# Nanobody variants against a Kribbella lactococcin 972 family bacteriocin

Target, a lactococcin 972 family bacteriocin from Kribbella (possibly a single domain): MSTFRKSAALTGALAAGVLAVSLATTGIASAATVSGGWYSTSGACNQAGRNITGNPSSPYEGWSWSCPYVSSHNPHYHLVLSS

Starting nanobody (VHH), numbered sequentially along the chain: QVQLQESGGGLVQPGGSLRLSCAASGSTSGIVITGWYRQDPGKGRELVALISSDGSTKYAGSVKGRFTISRDNAKNTVYLEMSSLKPEDTAVYYCNALTRRSGGIYSSFWGQGTQVTVSS

All structures and binding outcomes described here were predicted computationally rather than measured.

## 1. Variant S56A/Y106F

In the binder, CDR2 Ser56 grazed target Ser35, while CDR3 Tyr106 packed against Ala48, Asn51 and Ile52 of the target helix and hydrogen-bonded through its backbone to Asn55. Predicted binding was essentially unchanged, and the starting design remained the incumbent. Ala56 still grazed Ser35, and Phe106 kept all but the Asn51 contact. Binder Arg100 gained packing and a hydrogen bond with target Tyr39, and binder Ser108 packed on target Ser58. The two mutations could have been individually neutral or mutually offsetting.

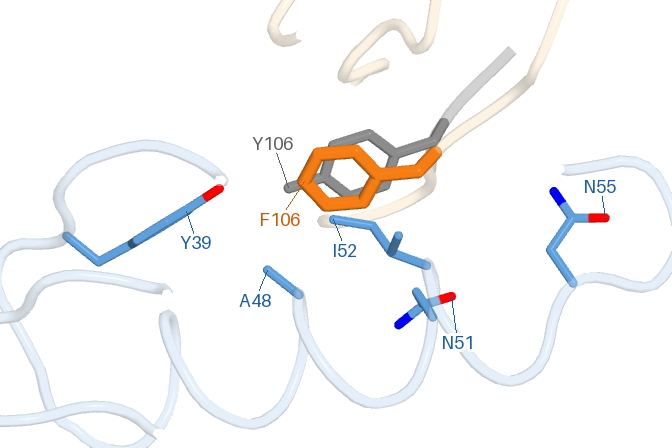
Y106F near target Ala48, Asn51, Ile52 and Asn55, with the old side chain gray, the new one orange and target residues blue. Only one of the repeated predictions is pictured each time, with dashes for its possible hydrogen bonds; a bond that most other predictions lack is treated as absent in the text.

## 2. Variant T57S/L98F

Binder Thr57 (CDR2) had no stable target contact, whereas Leu98 (CDR3) packed between target Ile52 and Tyr60. Predicted binding was greatly reduced. The variant could not be placed confidently on the target. A phenyl ring may have been too bulky for the leucine's site, although T57S could also have contributed.

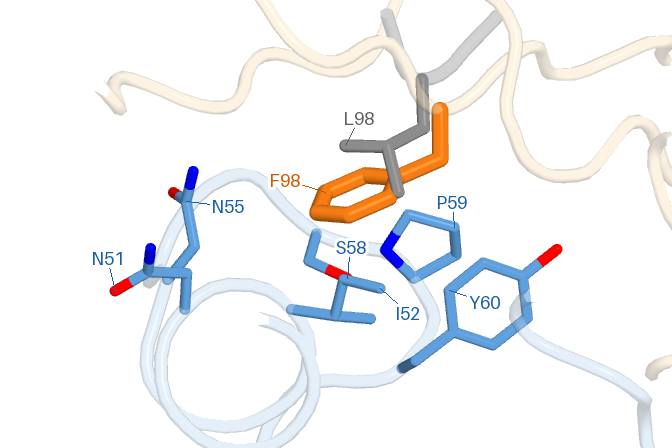
L98F beside target Ile52, Pro59 and Tyr60.

## 3. Variant Y106R

Arginine replaced the binder tyrosine that lay against target Ala48, Asn51 and Ile52. The mutation sharply reduced predicted binding. No reliable complex emerged, plausibly because a long, charged side chain was a poor partner for the nonpolar surface of Ala48 and Ile52.

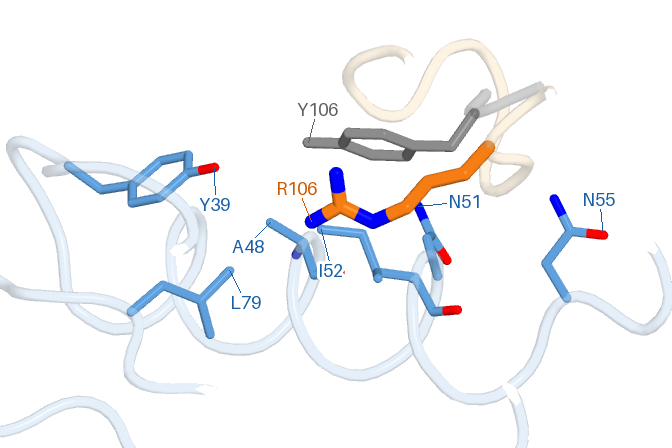
Y106R overlaid on the incumbent's pose, near target Ala48, Asn51 and Ile52.

## 4. Variant S56K/Y106N

This variant altered both the binder's marginal Ser56 contact with target Ser35 and its Tyr106 contact with the target helix. Predicted binding was again much reduced. The binding mode was unresolved. Asparagine offers little nonpolar surface to target Ile52, and lysine added length and charge near Ser35, so either could have been responsible.

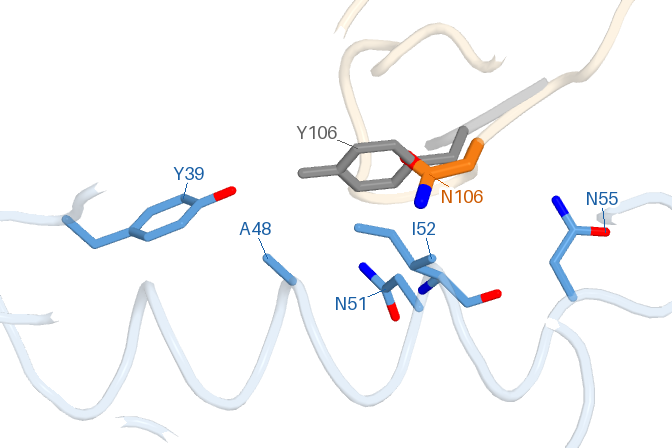
Y106N superimposed on the incumbent's pose, with target Ala48, Asn51, Ile52 and Asn55.

## 5. Variant I33M/D54L

Binder Ile33 (CDR1) packed on target Val34 and Tyr60, and Asp54 (CDR2) hydrogen-bonded to target Ser35 and Trp38. Together, the mutations greatly reduced predicted binding. No pose was well supported. Leucine cannot make the aspartate's side-chain hydrogen bonds, which offered a likely explanation, but the effect of the flexible methionine was not isolated.

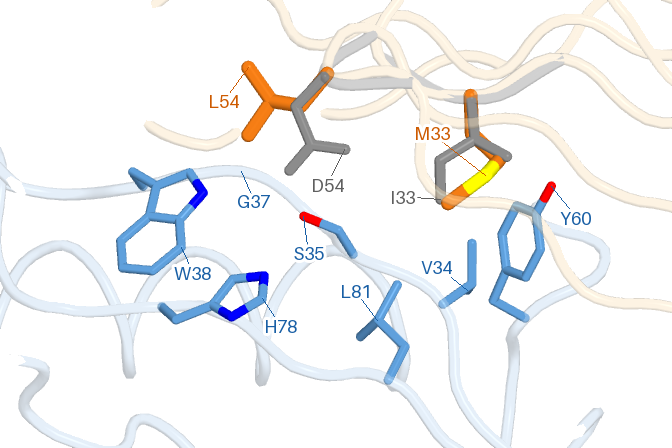
I33M/D54L laid onto the incumbent's pose, near target Val34, Ser35, Trp38 and Tyr60.

## 6. Variant R100W

Arg100, in the binder's CDR3, only brushed target Tyr39. With tryptophan there, predicted binding was reduced. The placement of the binder became uncertain. So slight an original contact did not explain the loss, though the rigid indole may have been difficult to accommodate.

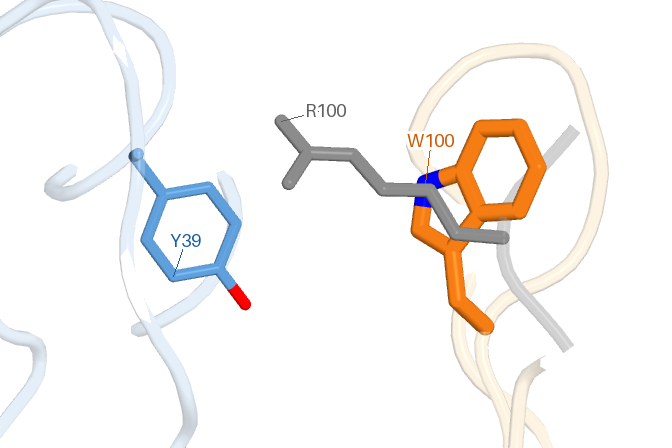
R100W next to target Tyr39.

## 7. Variant R100K/Y106R

Both mutations fell in the binder's CDR3, where Arg100 skimmed target Tyr39 and Tyr106 covered Ala48, Asn51 and Ile52. A large reduction in predicted binding followed. No dependable pose was obtained. Because Y106R alone had behaved similarly, little could be learned about the charge-preserving R100K.

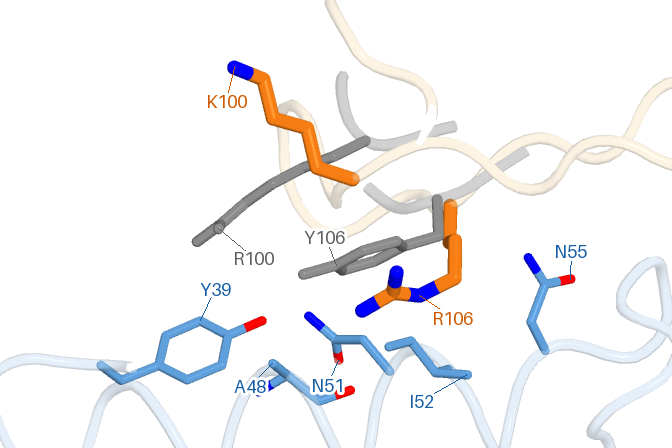
R100K/Y106R overlaid on the incumbent's pose, with target Tyr39, Ala48, Asn51 and Ile52.

## 8. Variant D54I/L98I

Isoleucine replaced both binder Asp54, the hydrogen-bond partner of target Ser35 and Trp38, and binder Leu98, which contacted target Ile52 and Tyr60. Predicted binding was strongly reduced. The complex was poorly defined. Lost polar bonding at position 54 and altered branching at position 98 were both plausible causes.

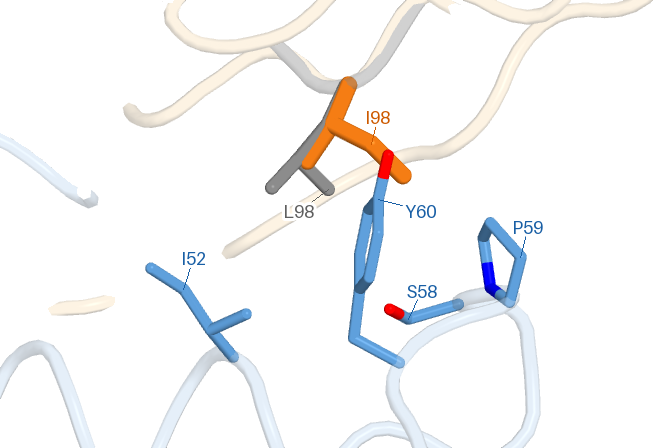
L98I placed on the incumbent's pose, near target Ile52, Pro59 and Tyr60.

## 9. Variant S56H/N96R

Binder Ser56 lightly touched target Ser35, and Asn96, at the base of CDR3, packed on Pro59 in a target loop. This pair left predicted binding greatly reduced. No convincing arrangement was found. Arginine may have crowded the proline, although the larger histidine near Ser35 could not be excluded as a cause.

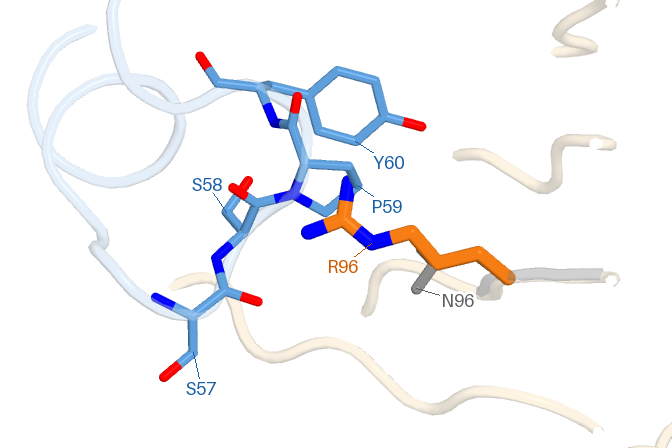
N96R superimposed on the incumbent's pose, beside target Ser58, Pro59 and Tyr60.

## 10. Variant Y106Q

Glutamine was substituted for binder Tyr106, which rested on target Ala48, Asn51 and Ile52. Predicted binding was severely reduced. The variant had no trustworthy pose. Glutamine is neutral, so charge was not needed for a loss here; a flexible, polar-tipped side chain probably covered Ile52 poorly.

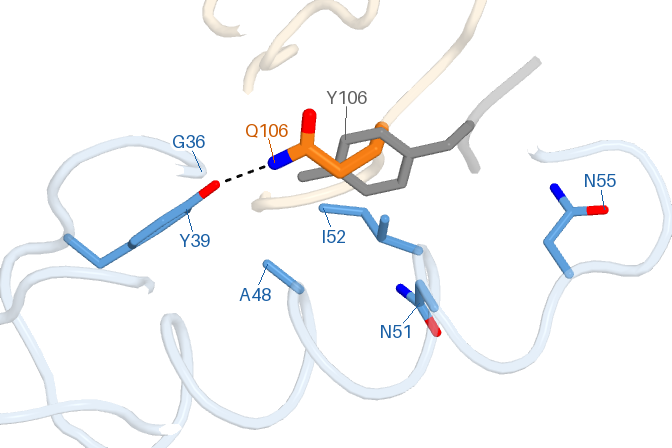
Y106Q near target Ala48, Asn51, Ile52 and Asn55.

## 11. Variant Y106F

This mutation removed only the hydroxyl of binder Tyr106, which packed on the target helix and bonded through its backbone to Asn55. Predicted binding was greatly improved, and the variant became the incumbent. Phe106 packed on target Ala48 and Ile52 without the Asn51 and Asn55 contacts, while binder Arg100 gained packing on target Tyr39. A fully nonpolar ring may have suited this patch better. Comparison with variant 1 suggested that S56A had canceled the benefit there.

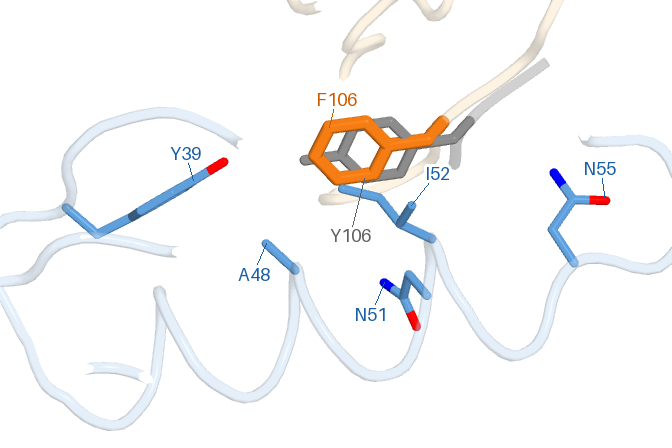
Y106F with target Tyr39, Ala48, Asn51, Ile52 and Asn55.

## 12. Variant G104A

Gly104 in the binder's CDR3 made a backbone hydrogen bond to target Asn51. Adding a methyl group left predicted binding about the same, and the mutation was not carried forward. Ala104 preserved the bond and packed on target Gln47 and Ala48. The helix apparently had room for the methyl, but the extra contact brought no clear benefit.

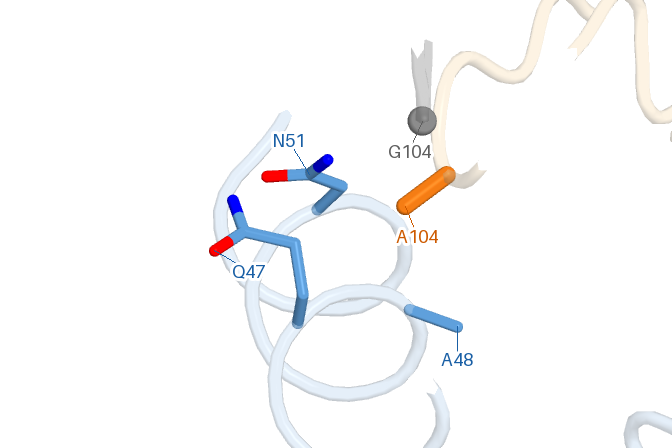
G104A beside target Gln47, Ala48 and Asn51.

## 13. Variant I33F/N96Y

In the incumbent, binder Ile33 packed on target Tyr60, and binder Asn96 on the adjacent Pro59. With aromatic residues at both positions, predicted binding was greatly reduced. The binder could not be positioned reliably. As in variant 9, a large residue at position 96 may have crowded Pro59, but the two mutations were not separated.

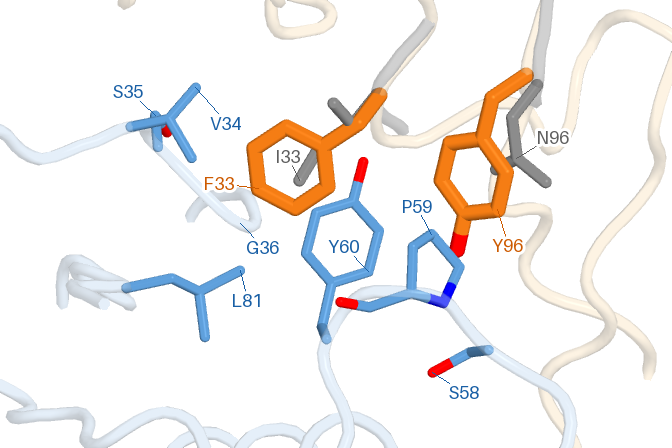
I33F/N96Y laid onto the incumbent's pose, near target Val34, Pro59, Tyr60 and Leu81.

## 14. Variant S108R

Binder Ser108 (CDR3) hydrogen-bonded to the backbone of target Ser57. Arginine reduced predicted binding by a wide margin. No credible pose remained. The serine's close approach to the target loop probably left little room for a long, charged side chain.

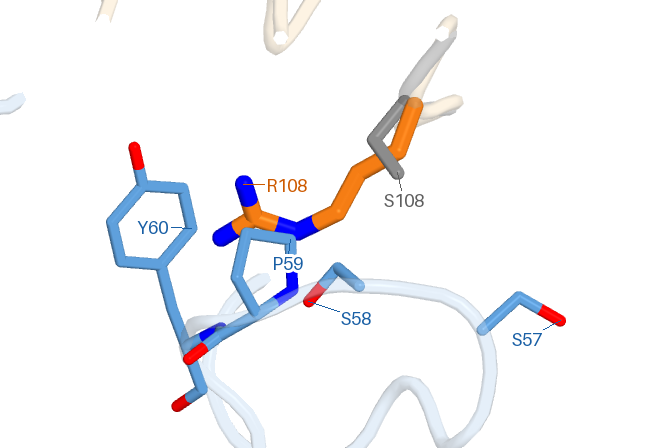
S108R overlaid on the incumbent's pose, with target Ser57, Ser58 and Pro59.

## 15. Variant I33F/I105S

Binder Ile33 contacted target Tyr60, whereas Ile105 (CDR3) had no persistent target contact. Predicted binding was improved, and both mutations entered the incumbent. Phe33 reached across target Val34, Ser35, Gly36, Tyr60 and Leu81, while Ser105 just touched Asn51. Binder Tyr37 and Arg100 gained hydrogen bonds to target Tyr60 and Tyr39, respectively, and packing on target Ser35 passed from binder Ser52 to Ser56.

The larger ring plausibly filled the space between the target's strands and Tyr60, although I105S may have shared the credit. The result also pointed to N96Y as the likelier liability in variant 13.

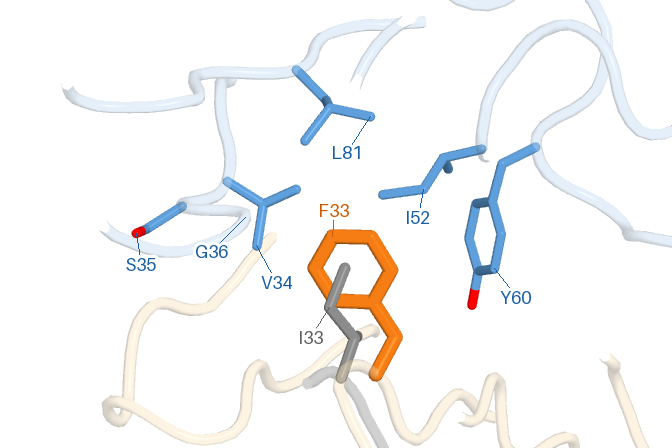
I33F among target Val34, Ser35, Gly36, Tyr60 and Leu81.

## 16. Variant G30N/F106T

Binder Gly30 (CDR1) made no lasting target contact. In this incumbent, Phe106 packed on target Ala48, Asn51 and Ile52 and had a backbone hydrogen bond to Asn55. The pair improved predicted binding and was carried forward.

Asn30 likewise made no steady contact. Thr106 retained the Asn51 and Ile52 packing and the backbone bond, adding hydrogen bonds to Asn55 and the Asn51 backbone. Binder Arg100 lost its bond to target Tyr39 but packed on Ala48 and bonded to Asn51, while binder Phe33 lost contact with target Ser35. Threonine may have combined a nonpolar methyl for Ile52 with a well-placed hydroxyl, unlike the amides tried earlier, but a contribution from G30N remained possible.

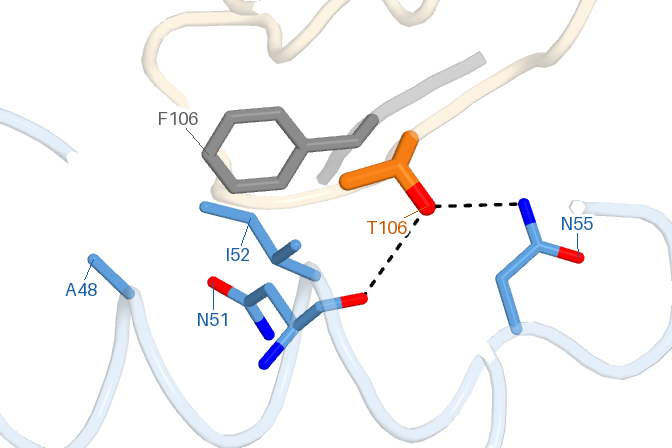
F106T near target Ala48, Asn51, Ile52 and Asn55.

## 17. Variant S108D

Binder Ser108 now packed against target Ser58. With aspartate in its place, predicted binding was greatly reduced, and the incumbent was kept. The complex was no longer predicted with confidence. Since both charges had been unfavorable here, a small, neutral residue seemed the best fit for this loop.

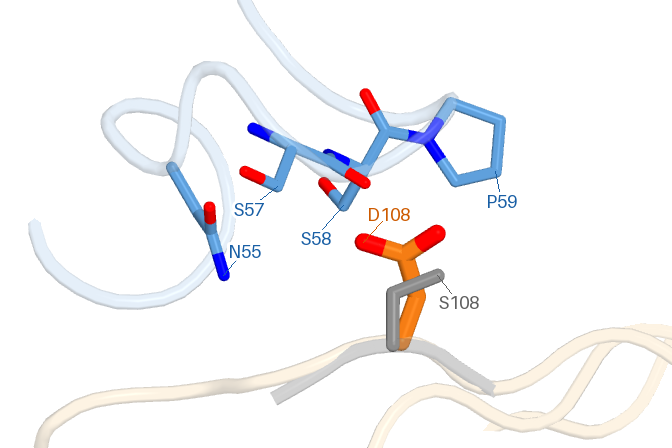
S108D superimposed on the incumbent's pose, near target Asn55, Ser57, Ser58 and Pro59.

## Final design and target preferences

The best design was variant 16, carrying G30N/I33F/I105S/Y106T relative to the start. Its predicted binding was greatly improved overall, and its interface was modeled confidently.

Final sequence: QVQLQESGGGLVQPGGSLRLSCAASGSTSNIVFTGWYRQDPGKGRELVALISSDGSTKYAGSVKGRFTISRDNAKNTVYLEMSSLKPEDTAVYYCNALTRRSGGSTSSFWGQGTQVTVSS

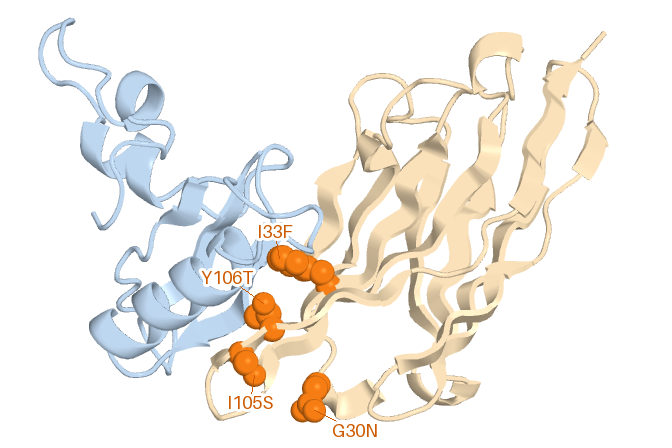
The final complex, with the target pale blue, the binder pale orange and side chains that differ from the start as orange spheres.

The predictions favored a hydrophobic center around target Tyr60, with binder Phe33 also covering Val34 and Leu81, and binder Leu98 bridging to Ile52. Binder Tyr37, Leu47, Leu50, Asn96 and Trp110 extended this surface over target Pro59 and Trp63. Along the target strand, they favored short polar side chains, with binder Ser52, Asp54 and Ser56 hydrogen-bonding to Ser35.

At the target helix, binder position 106 was best served by phenylalanine or, in the final background, threonine, both offering nonpolar surface to Ile52. Binder Arg100 and the Gly104 backbone bonded to target Asn51, and the small, neutral binder Ser108 fitted against target Ser58.

Single mutations argued against arginine or glutamine at binder position 106, tryptophan at 100, and either charge at 108. With less certainty, because they were tested only in pairs, the predictions also disfavored hydrophobic residues at 54, large residues at 56 or 96, and replacement of Leu98.